Editing a nanobody against RraB

A tryptophan, set between two glycines in a strand, is the most distinctive residue of this site on RraB, a bacterial inhibitor of ribonuclease E. The binder was a 116-residue nanobody. All structures and effects on binding reported here came from computation, and none was measured.

Target sequence: MQTAAADTDLLETLDGQGDDFSVPRDVDFLMRAPSHEKATVAAGFINDHQYGVATTQKLNGEHTVSVTIHMAIQQHVVLSVSGFMECVASLFGLDYDGWGCTAQKHQP

Starting nanobody: QVQLVESGGGLVQPRGSLRLSCAASGFIGTFYFMSWYRQAPGKEREMVSTIRTKSGSTNYSDSVKGRFTISRDNAKNTVYLHMNSLKPEDTAVYYCNAEWADIDPWGQGTQVTVSS

Structure prediction before any mutation:
């Protein structure tokens, strides 16, 4: 499945919105867990290795892990991190739901 | 900042149809869920429909099943509510909501009025 293609489509949409990809922002990488316990284990792994700040929550009845990294969203950076997060999700039996963030024109 | 803007509301005759739109701006990504709620005068806000944007899975309140259809365009971060067979009881302000991690914006609402 083409996570890189989906991420590329998202970056094209951002470019059309005037976003400055080089401005760091909080980027959330979201994973869906089949249980609170699996969410907690995956979040713990991420936090223990400082791959980002992982929190667990329940969104609309589903258990999720949100991994936040303060980073730029230039293509090579975000595709690498997104691919890593997909691998982590798979390793812990979670489904990777992609990434999202607030659009930025420039860092003040 | 992330903003949701509803449009498409208005005055319509019973058994008529309307299409509501809710467009998100300032967010990069696909929301986890997007939903429509409504609030009639003197009543509490109630869920109308929700969609899991990645899978396309939908849920509807019993009062609108078979008459309303929620859909989305992930490339535009837009959700739609196709309302058919409208009844006076559907008169309300319709609100859009989206969820992603700790980001859960609401729109300001669009008025739908079904005259008898």
């Amino acid at each position: 499945m083409q996570t890189a293609a989906a991420d590329t489509d998202l970056l094209e949409t951002l470019d059309g919105q005037g976003d400055d990809f080089s401005v760091p922002r909080d980027v959330d990488f979201l994973m869906r867990a089949p249980s609170h316990e699996k969410a907690t284990v995956a979040a713990g792994f991420i936090n223990d290795h400082q791959y980002g700040v992982a929190t667990t929550q329940k969104l609309n009845g589903e258990h999720t892990v949100s991994v936040t990294i303060h980073m730029a969203i230039q293509q090579h950076v975000v595709l690498s991190v997104s691919g890593f997060m997909e691998c982590v999700a798979s390793l812990f039996g979670l489904d990777y739901d992609g990434w999202g963030c607030t659009a930025q024109k420039h860092q003040p | 900042q992330v903003q949701l803007v509803e449009s498409g509301g208005g005055l319509v005759q019973p058994r008529g149809s309307l299409r509501l739109s809710c467009a998100a701006s300032g967010f990069i990504g696909t929301f986890y869920f997007m939903s429509w709620y409504r609030q009639a005068p003197g009543k509490e806000r109630e869920m109308v429909s929700t969609i899991r944007t990645k899978s396309g899975s939908t849920n509807y309140s019993d009062s609108v099943k078979g008459r309303f259809t929620i859909s989305r365009d992930n490339a535009k971060n837009t959700v739609y509510l196709h309302m058919n067979s409208l009844k006076p009881e559907d008169t309300a302000v319709y609100y859009c909501n989206a969820e992603w991690a700790d980001i859960d914006p609401w729109g300001q609402g669009t008025q739908v009025t079904v005259s008898s």

Numbering runs sequentially along each chain, not by an antibody scheme, and every edit was in the binder. At the start, the binder's CDR1 loop lay along target residues Trp99 to Ala103, CDR2 faced the target's Asp97, and CDR3 covered its Asp28 and Leu30. Each step was built on the best design so far and compared with it.

1. K54H decreased predicted affinity and was not kept. In CDR2, Lys54 had formed a salt bridge with the target's Asp97 and a hydrogen bond to the backbone of its Tyr96. Histidine, shorter and mostly uncharged, still touched Asp97 but made neither bond, which probably outweighed small gains elsewhere.

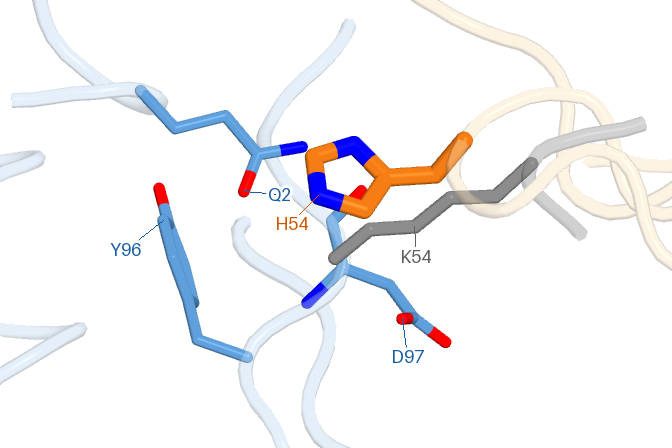
K54H near target Tyr96 and Asp97, with the old side chain gray, the new one orange and target residues blue. The close-ups each come from a single predicted structure, whose polar contacts are dashed; a bond that most other predictions lack is treated as absent in the text.

2. K54Y increased predicted affinity and gave the best design so far. Tyrosine gave up the lysine's bonds, but lay across the target's Tyr96, Asp97 and Gly98 and hydrogen-bonded to its Glu86. The binder's Thr30 also gained a backbone bond with target Trp99. Glycine leaves a strand's surface open, so a broad ring may have suited this spot better than a charge.

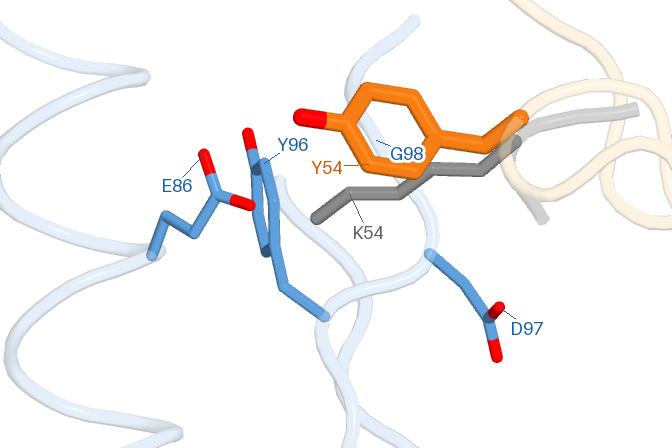
K54Y with target Glu86, Tyr96, Asp97 and Gly98, the old binder laid onto the new pose.

3. For Y32W/Y54I/E99L, the predicted effect was strongly negative. The edits removed side chains that had hydrogen-bonded to the target's Glu62, Glu86 and Asn60, respectively. The new complex could not be placed reliably, so its contacts offered no explanation and no single edit could be blamed.

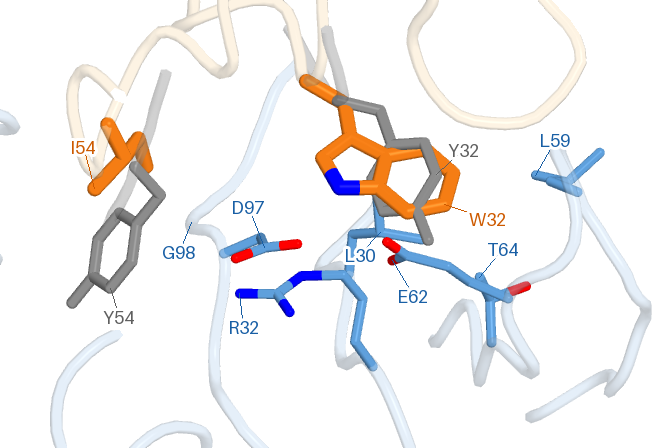
Y32W and Y54I near target Leu30, Leu59, Glu62 and Asp97.

4. Y54R decreased predicted affinity sharply. Arginine touched only the target's Asp97, losing the tyrosine's contacts with Tyr96 and Gly98 and its bond to Glu86. Although the patch is acidic, no salt bridge formed, and a flexible cation seemed a poor substitute for the ring.

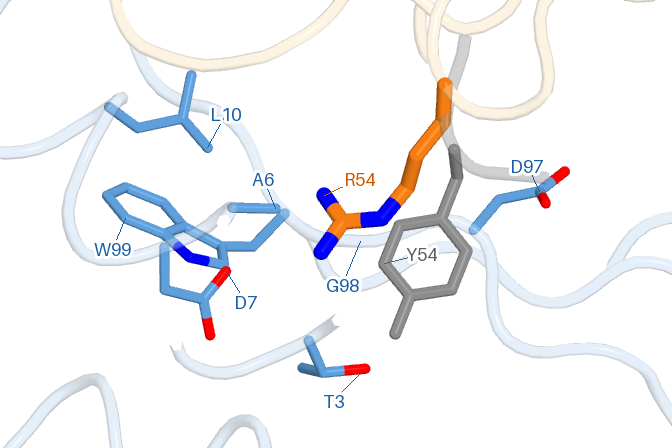
Y54R near target Asp97, Gly98 and Trp99.

5. With D102K the predicted effect was positive, and the edit was carried forward. Neither side chain at this CDR3 position held a steady contact with the target, so contacts did not explain the gain. In the starting model, the binder's Asp102 had been close to the target's Asp28, and removing a negative charge there may have helped.

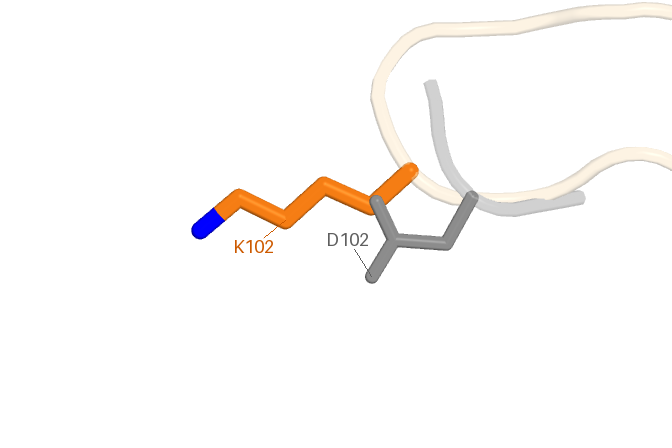
D102K, with no target residue close enough to be drawn.

6. Y32N caused a large decrease in predicted affinity. In CDR1, Tyr32 had rested against the target's Leu30, Leu59, Thr64 and Asp97 while hydrogen-bonding to its Glu62. Asparagine only grazed that surface and lost the bond. It was probably too small and polar to cover the leucines.

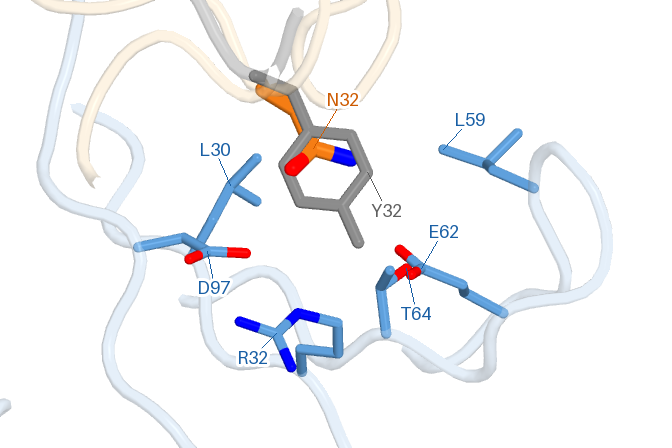
Y32N among target Leu30, Leu59, Glu62, Thr64 and Asp97.

7. T30S/Y54G/W100F had a strongly negative predicted effect. Serine kept only faint contact with the target's Leu10 and Trp99, without the backbone bond, and glycine left target Tyr96 to Gly98 uncovered. In CDR3, phenylalanine preserved the tryptophan's packing but could not hydrogen-bond to target Asp28. Losing the ring at 54 was a plausible cause, though it was not isolated.

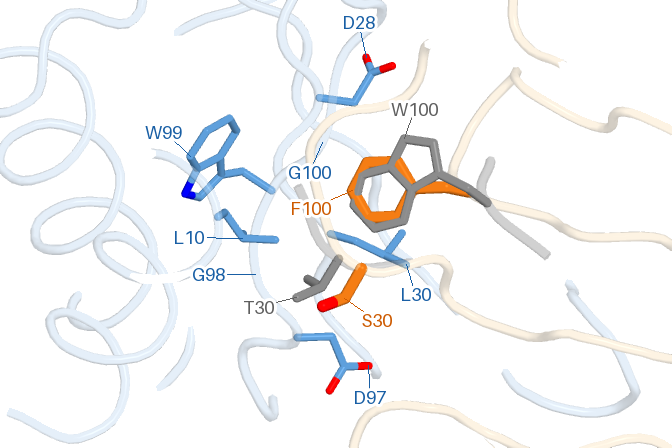
W100F and T30S near target Leu10, Asp28, Leu30 and Trp99.

8. Predicted affinity decreased greatly with F33Y/Y54G/E99P. The binder's new Tyr33 hydrogen-bonded to target Glu62, but glycine again made no steady contact. Proline stayed against target Leu59 without the glutamate's bond to the Asn60 backbone. The pose shifted, and the binder's Ile28 came away from target Trp99 and Ala103, so the damage appeared to spread beyond the edited positions.

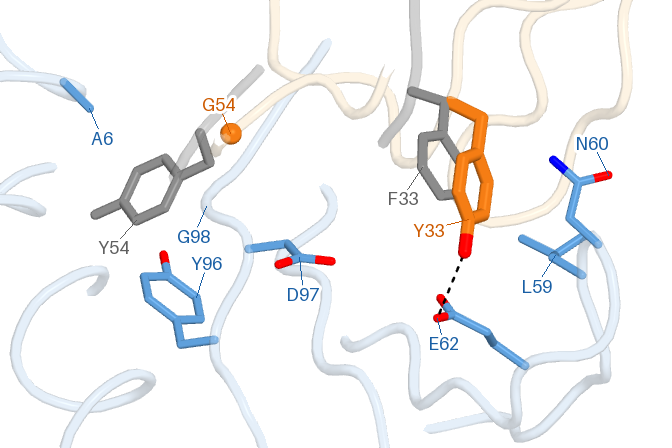
Y54G and F33Y near target Asn60, Glu62, Tyr96 and Asp97.

9. G26V/F27M/Y54N also decreased predicted affinity by a wide margin. The binder's Gly26 had made backbone bonds with target Gln17 and Ala103, and its Phe27 had lain against target Gly100 and Cys101. Valine might have restricted that backbone while both rings were lost, but without a dependable pose this remained conjecture.

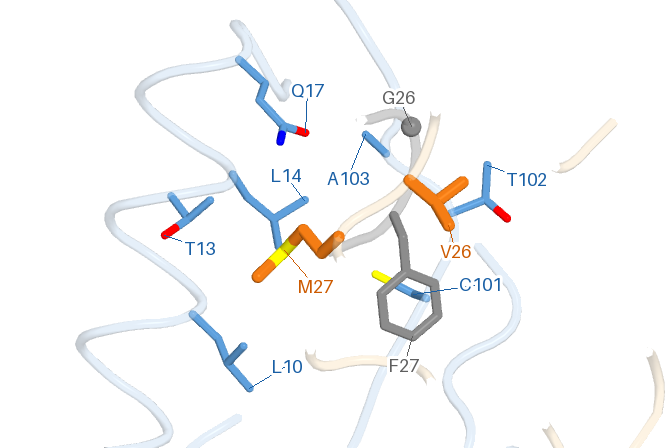
F27M and G26V near target Gln17, Cys101 and Ala103.

10. The predicted effect of I28L/Y32A/Y54R was strongly negative. Leucine kept the backbone bond with target Cys101 but lost the isoleucine's contacts with Asp19 and Trp99. Alanine hardly reached the target's Leu30 and Leu59. Arginine hydrogen-bonded to target Thr3 and the Asp97 backbone, yet these bonds apparently could not make up for removing both tyrosines.

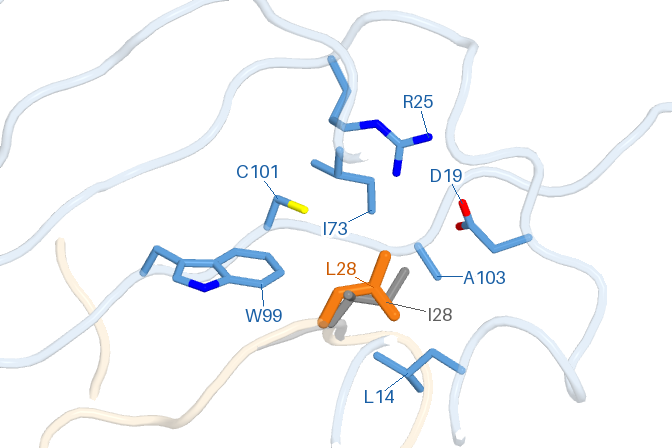
I28L among target Leu14, Asp19, Ile73, Trp99 and Cys101.

11. I28H/R52Y/E99V produced a steep decrease in predicted affinity. Histidine left the largely nonpolar site by the target's Leu14 and Trp99, and CDR1 slipped, with the binder's residue 30 taking over the backbone bond to target Cys101. In CDR2, tyrosine replaced the arginine's salt bridge to target Glu62 with a hydrogen bond, while valine only brushed target Leu59. The slip suggested that Ile28 had helped hold the loop in register.

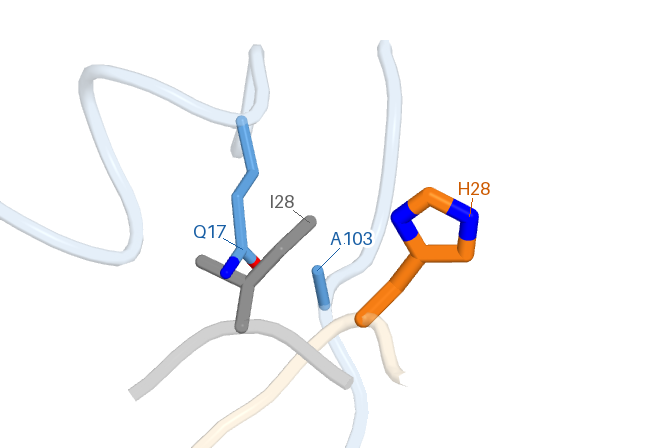
I28H with target Gln17 and Ala103, the old binder laid onto the new pose.

12. T30S/F33L/E99I increased predicted affinity, and all three edits entered the best design so far. Serine kept the backbone bond with target Trp99 but lost contact with Leu10, and leucine touched target Asn60 but no longer Glu62. Isoleucine stayed against target Leu59 without the bond to Asn60. These losses did not explain the gain, although a nonpolar neighbor may have suited Leu59 better than a glutamate.

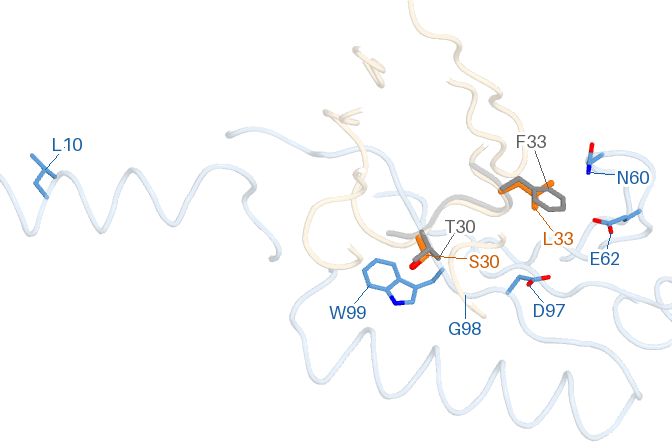
T30S and F33L near target Leu10, Asn60, Glu62 and Trp99.

13. For L33H/Y54D/A101L, predicted affinity decreased heavily. Histidine lost the target's Asn60, and aspartate made no steady contact, perhaps repelled by target Asp97 and Glu86. Leucine added contact with target Leu30 but lacked the alanine's backbone bond to Gln57. The pose moved, separating the binder's Ile28 from target Ile73, Trp99 and Ala103.

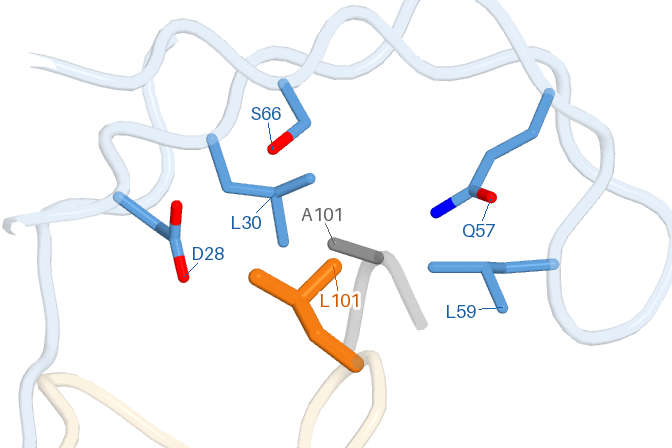
A101L near target Asp28, Leu30 and Gln57.

14. S30T had a large negative predicted effect. Both residues made the backbone bond with target Trp99, and the only contact lost was between the binder's Tyr54 and target Gly98, which hardly accounted for so large a change. Threonine's extra methyl may have fitted poorly in this background. The reversal suggested that serine had contributed to the gain in step 12.

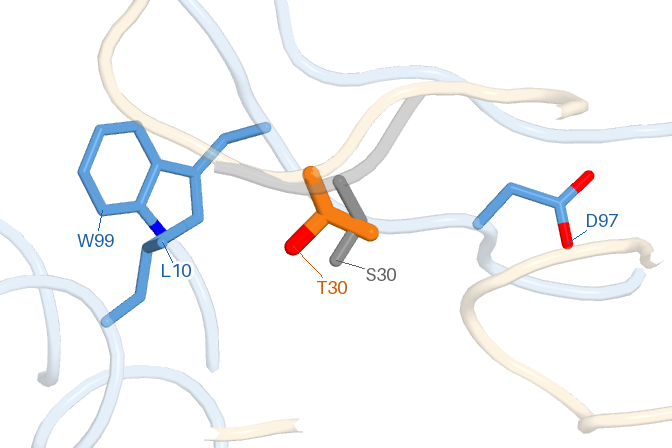
S30T near target Leu10, Asp97 and Trp99.

15. G29S/S30L/W100Y decreased predicted affinity considerably. The binder's Ser29 made only glancing contacts, like the glycine before it. Leucine at 30 reached target Leu10 but lost the backbone bond to Trp99. Tyrosine kept the bond to target Asp28 while leaving Leu30 and Trp99. The pose shifted, possibly because larger side chains crowded CDR1 against the strand.

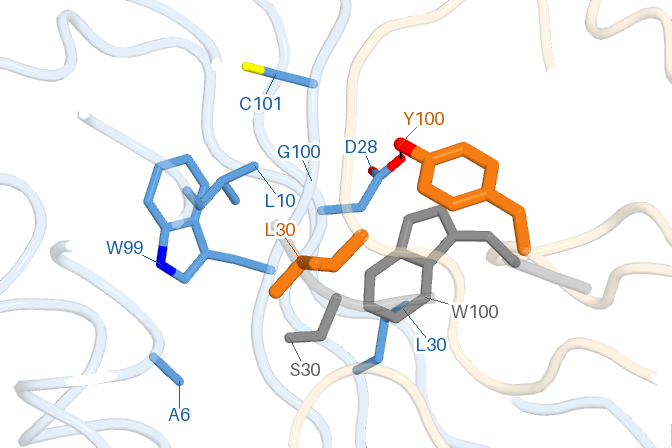
W100Y and S30L near target Leu10, Asp28, Leu30 and Trp99.

16. The predicted effect of W100M/I103M/D104E was positive, making this the best design so far. The binder's Met100 covered target Asp28, Leu30 and Gly100, without the tryptophan's hydrogen bond or its contact with Trp99. Its Met103 grazed target Thr102, and its Glu104 had no steady partner. Meanwhile, its Lys102 now engaged target Asp28 and hydrogen-bonded to Thr68, and its Gly26 bonded to target Gln17. A slimmer residue at 100 may have let CDR3 settle, but the edits were not tested separately.

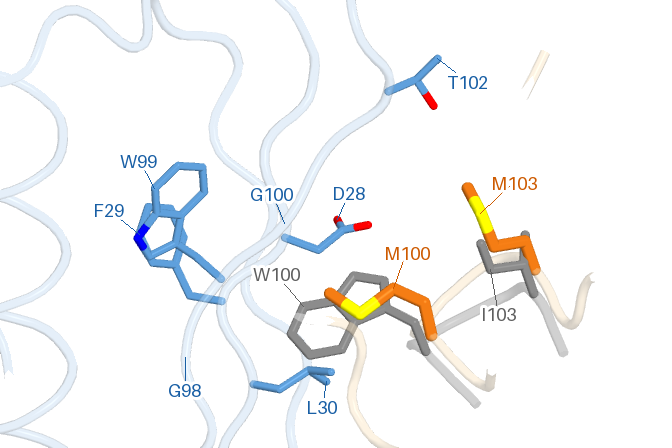
W100M and I103M near target Asp28, Leu30, Gly100 and Thr102.

17. With Y32E/Y54H/M103L, predicted affinity decreased a great deal. Glutamate still touched the target's Leu30 and Leu59, but lost Thr64, Asp97 and the bond to Glu62, bringing a negative charge to an acidic area. Histidine bonded to the target backbone at Tyr96 and Asp97, but lost the tyrosine's contacts with Thr3 and Gly98. Leucine, like methionine, only skimmed target Thr102, so the tyrosine replacements were the likelier causes.

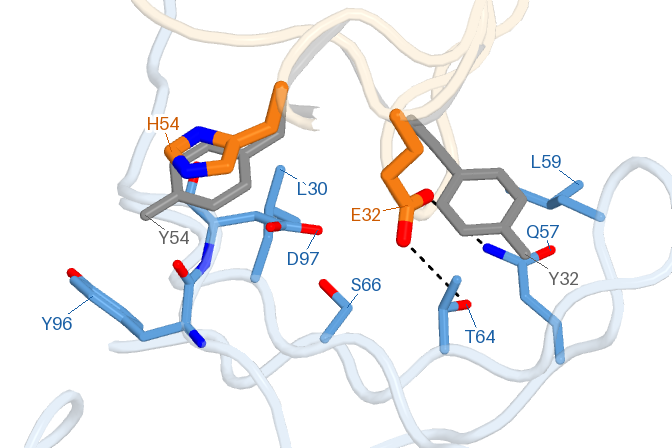
Y54H and Y32E near target Leu30, Leu59, Tyr96 and Asp97, the old binder laid onto the new pose.

18. Y54R/I99V/K102Q had a markedly negative predicted effect. Arginine again touched only target Asp97, and valine kept target Leu59 but not Asn60. Glutamine lost the lysine's salt bridge with target Asp28 and its bond to Thr68. Y54R alone had been very costly in step 4 and may have explained much of this result.

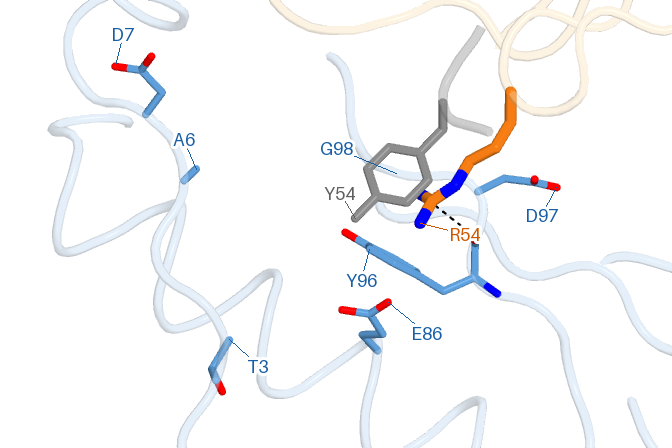
Y54R near target Glu86, Tyr96, Asp97 and Gly98.

19. K102N left predicted affinity essentially unchanged, and lysine was retained. Asparagine scarcely touched target Asp28, and both the salt bridge and the bond to Thr68 disappeared. Those interactions therefore seemed to add little, which fitted the idea that step 5 had helped mainly by removing an aspartate.

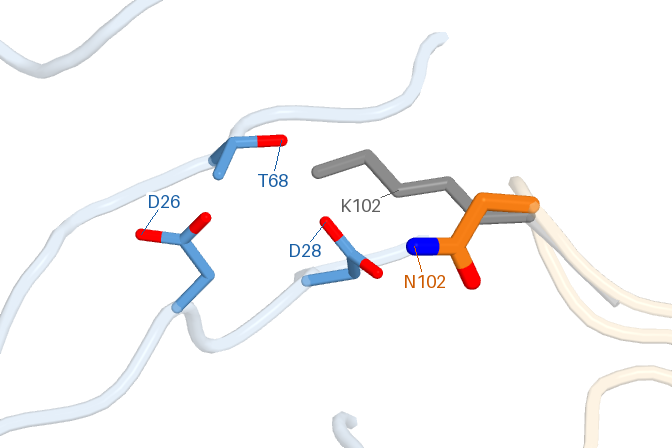
K102N near target Asp26, Asp28 and Thr68.

The best design overall came from step 16 and carried T30S/F33L/K54Y/E99I/W100M/D102K/I103M/D104E. Its predicted affinity was far higher than that of the starting nanobody, and its interface was modelled with confidence.

Final nanobody: QVQLVESGGGLVQPRGSLRLSCAASGFIGSFYLMSWYRQAPGKEREMVSTIRTYSGSTNYSDSVKGRFTISRDNAKNTVYLHMNSLKPEDTAVYYCNAIMAKMEPWGQGTQVTVSS

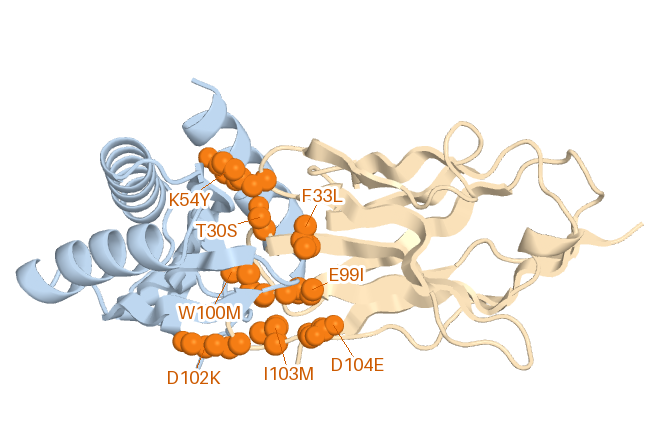
The final complex, with the target pale blue, the binder pale orange and side chains that differ from the start as orange spheres.

The predictions favored a binder whose CDR1 backbone paired with the target's Trp99, Cys101 and Ala103. That loop did best with Gly26, Phe27, a nonpolar Ile28 against target Leu14 and Trp99, and a small Ser30, although the first three were only changed alongside other edits. The clearest preferences were for two binder tyrosines: Tyr32, covering target Leu30 and Leu59 and bonding to Glu62, and Tyr54, lying across target Tyr96 to Gly98.

In CDR3, the predictions favored nonpolar Ile99 and Met100 against the target's leucines, both gained in combined edits, with lysine or neutral asparagine at 102 near target Asp28. They argued against replacing either tyrosine, enlarging residue 30, or putting acidic side chains beside the target's carboxylates. A positive charge was no substitute for the tyrosine ring at 54, even on this acidic surface.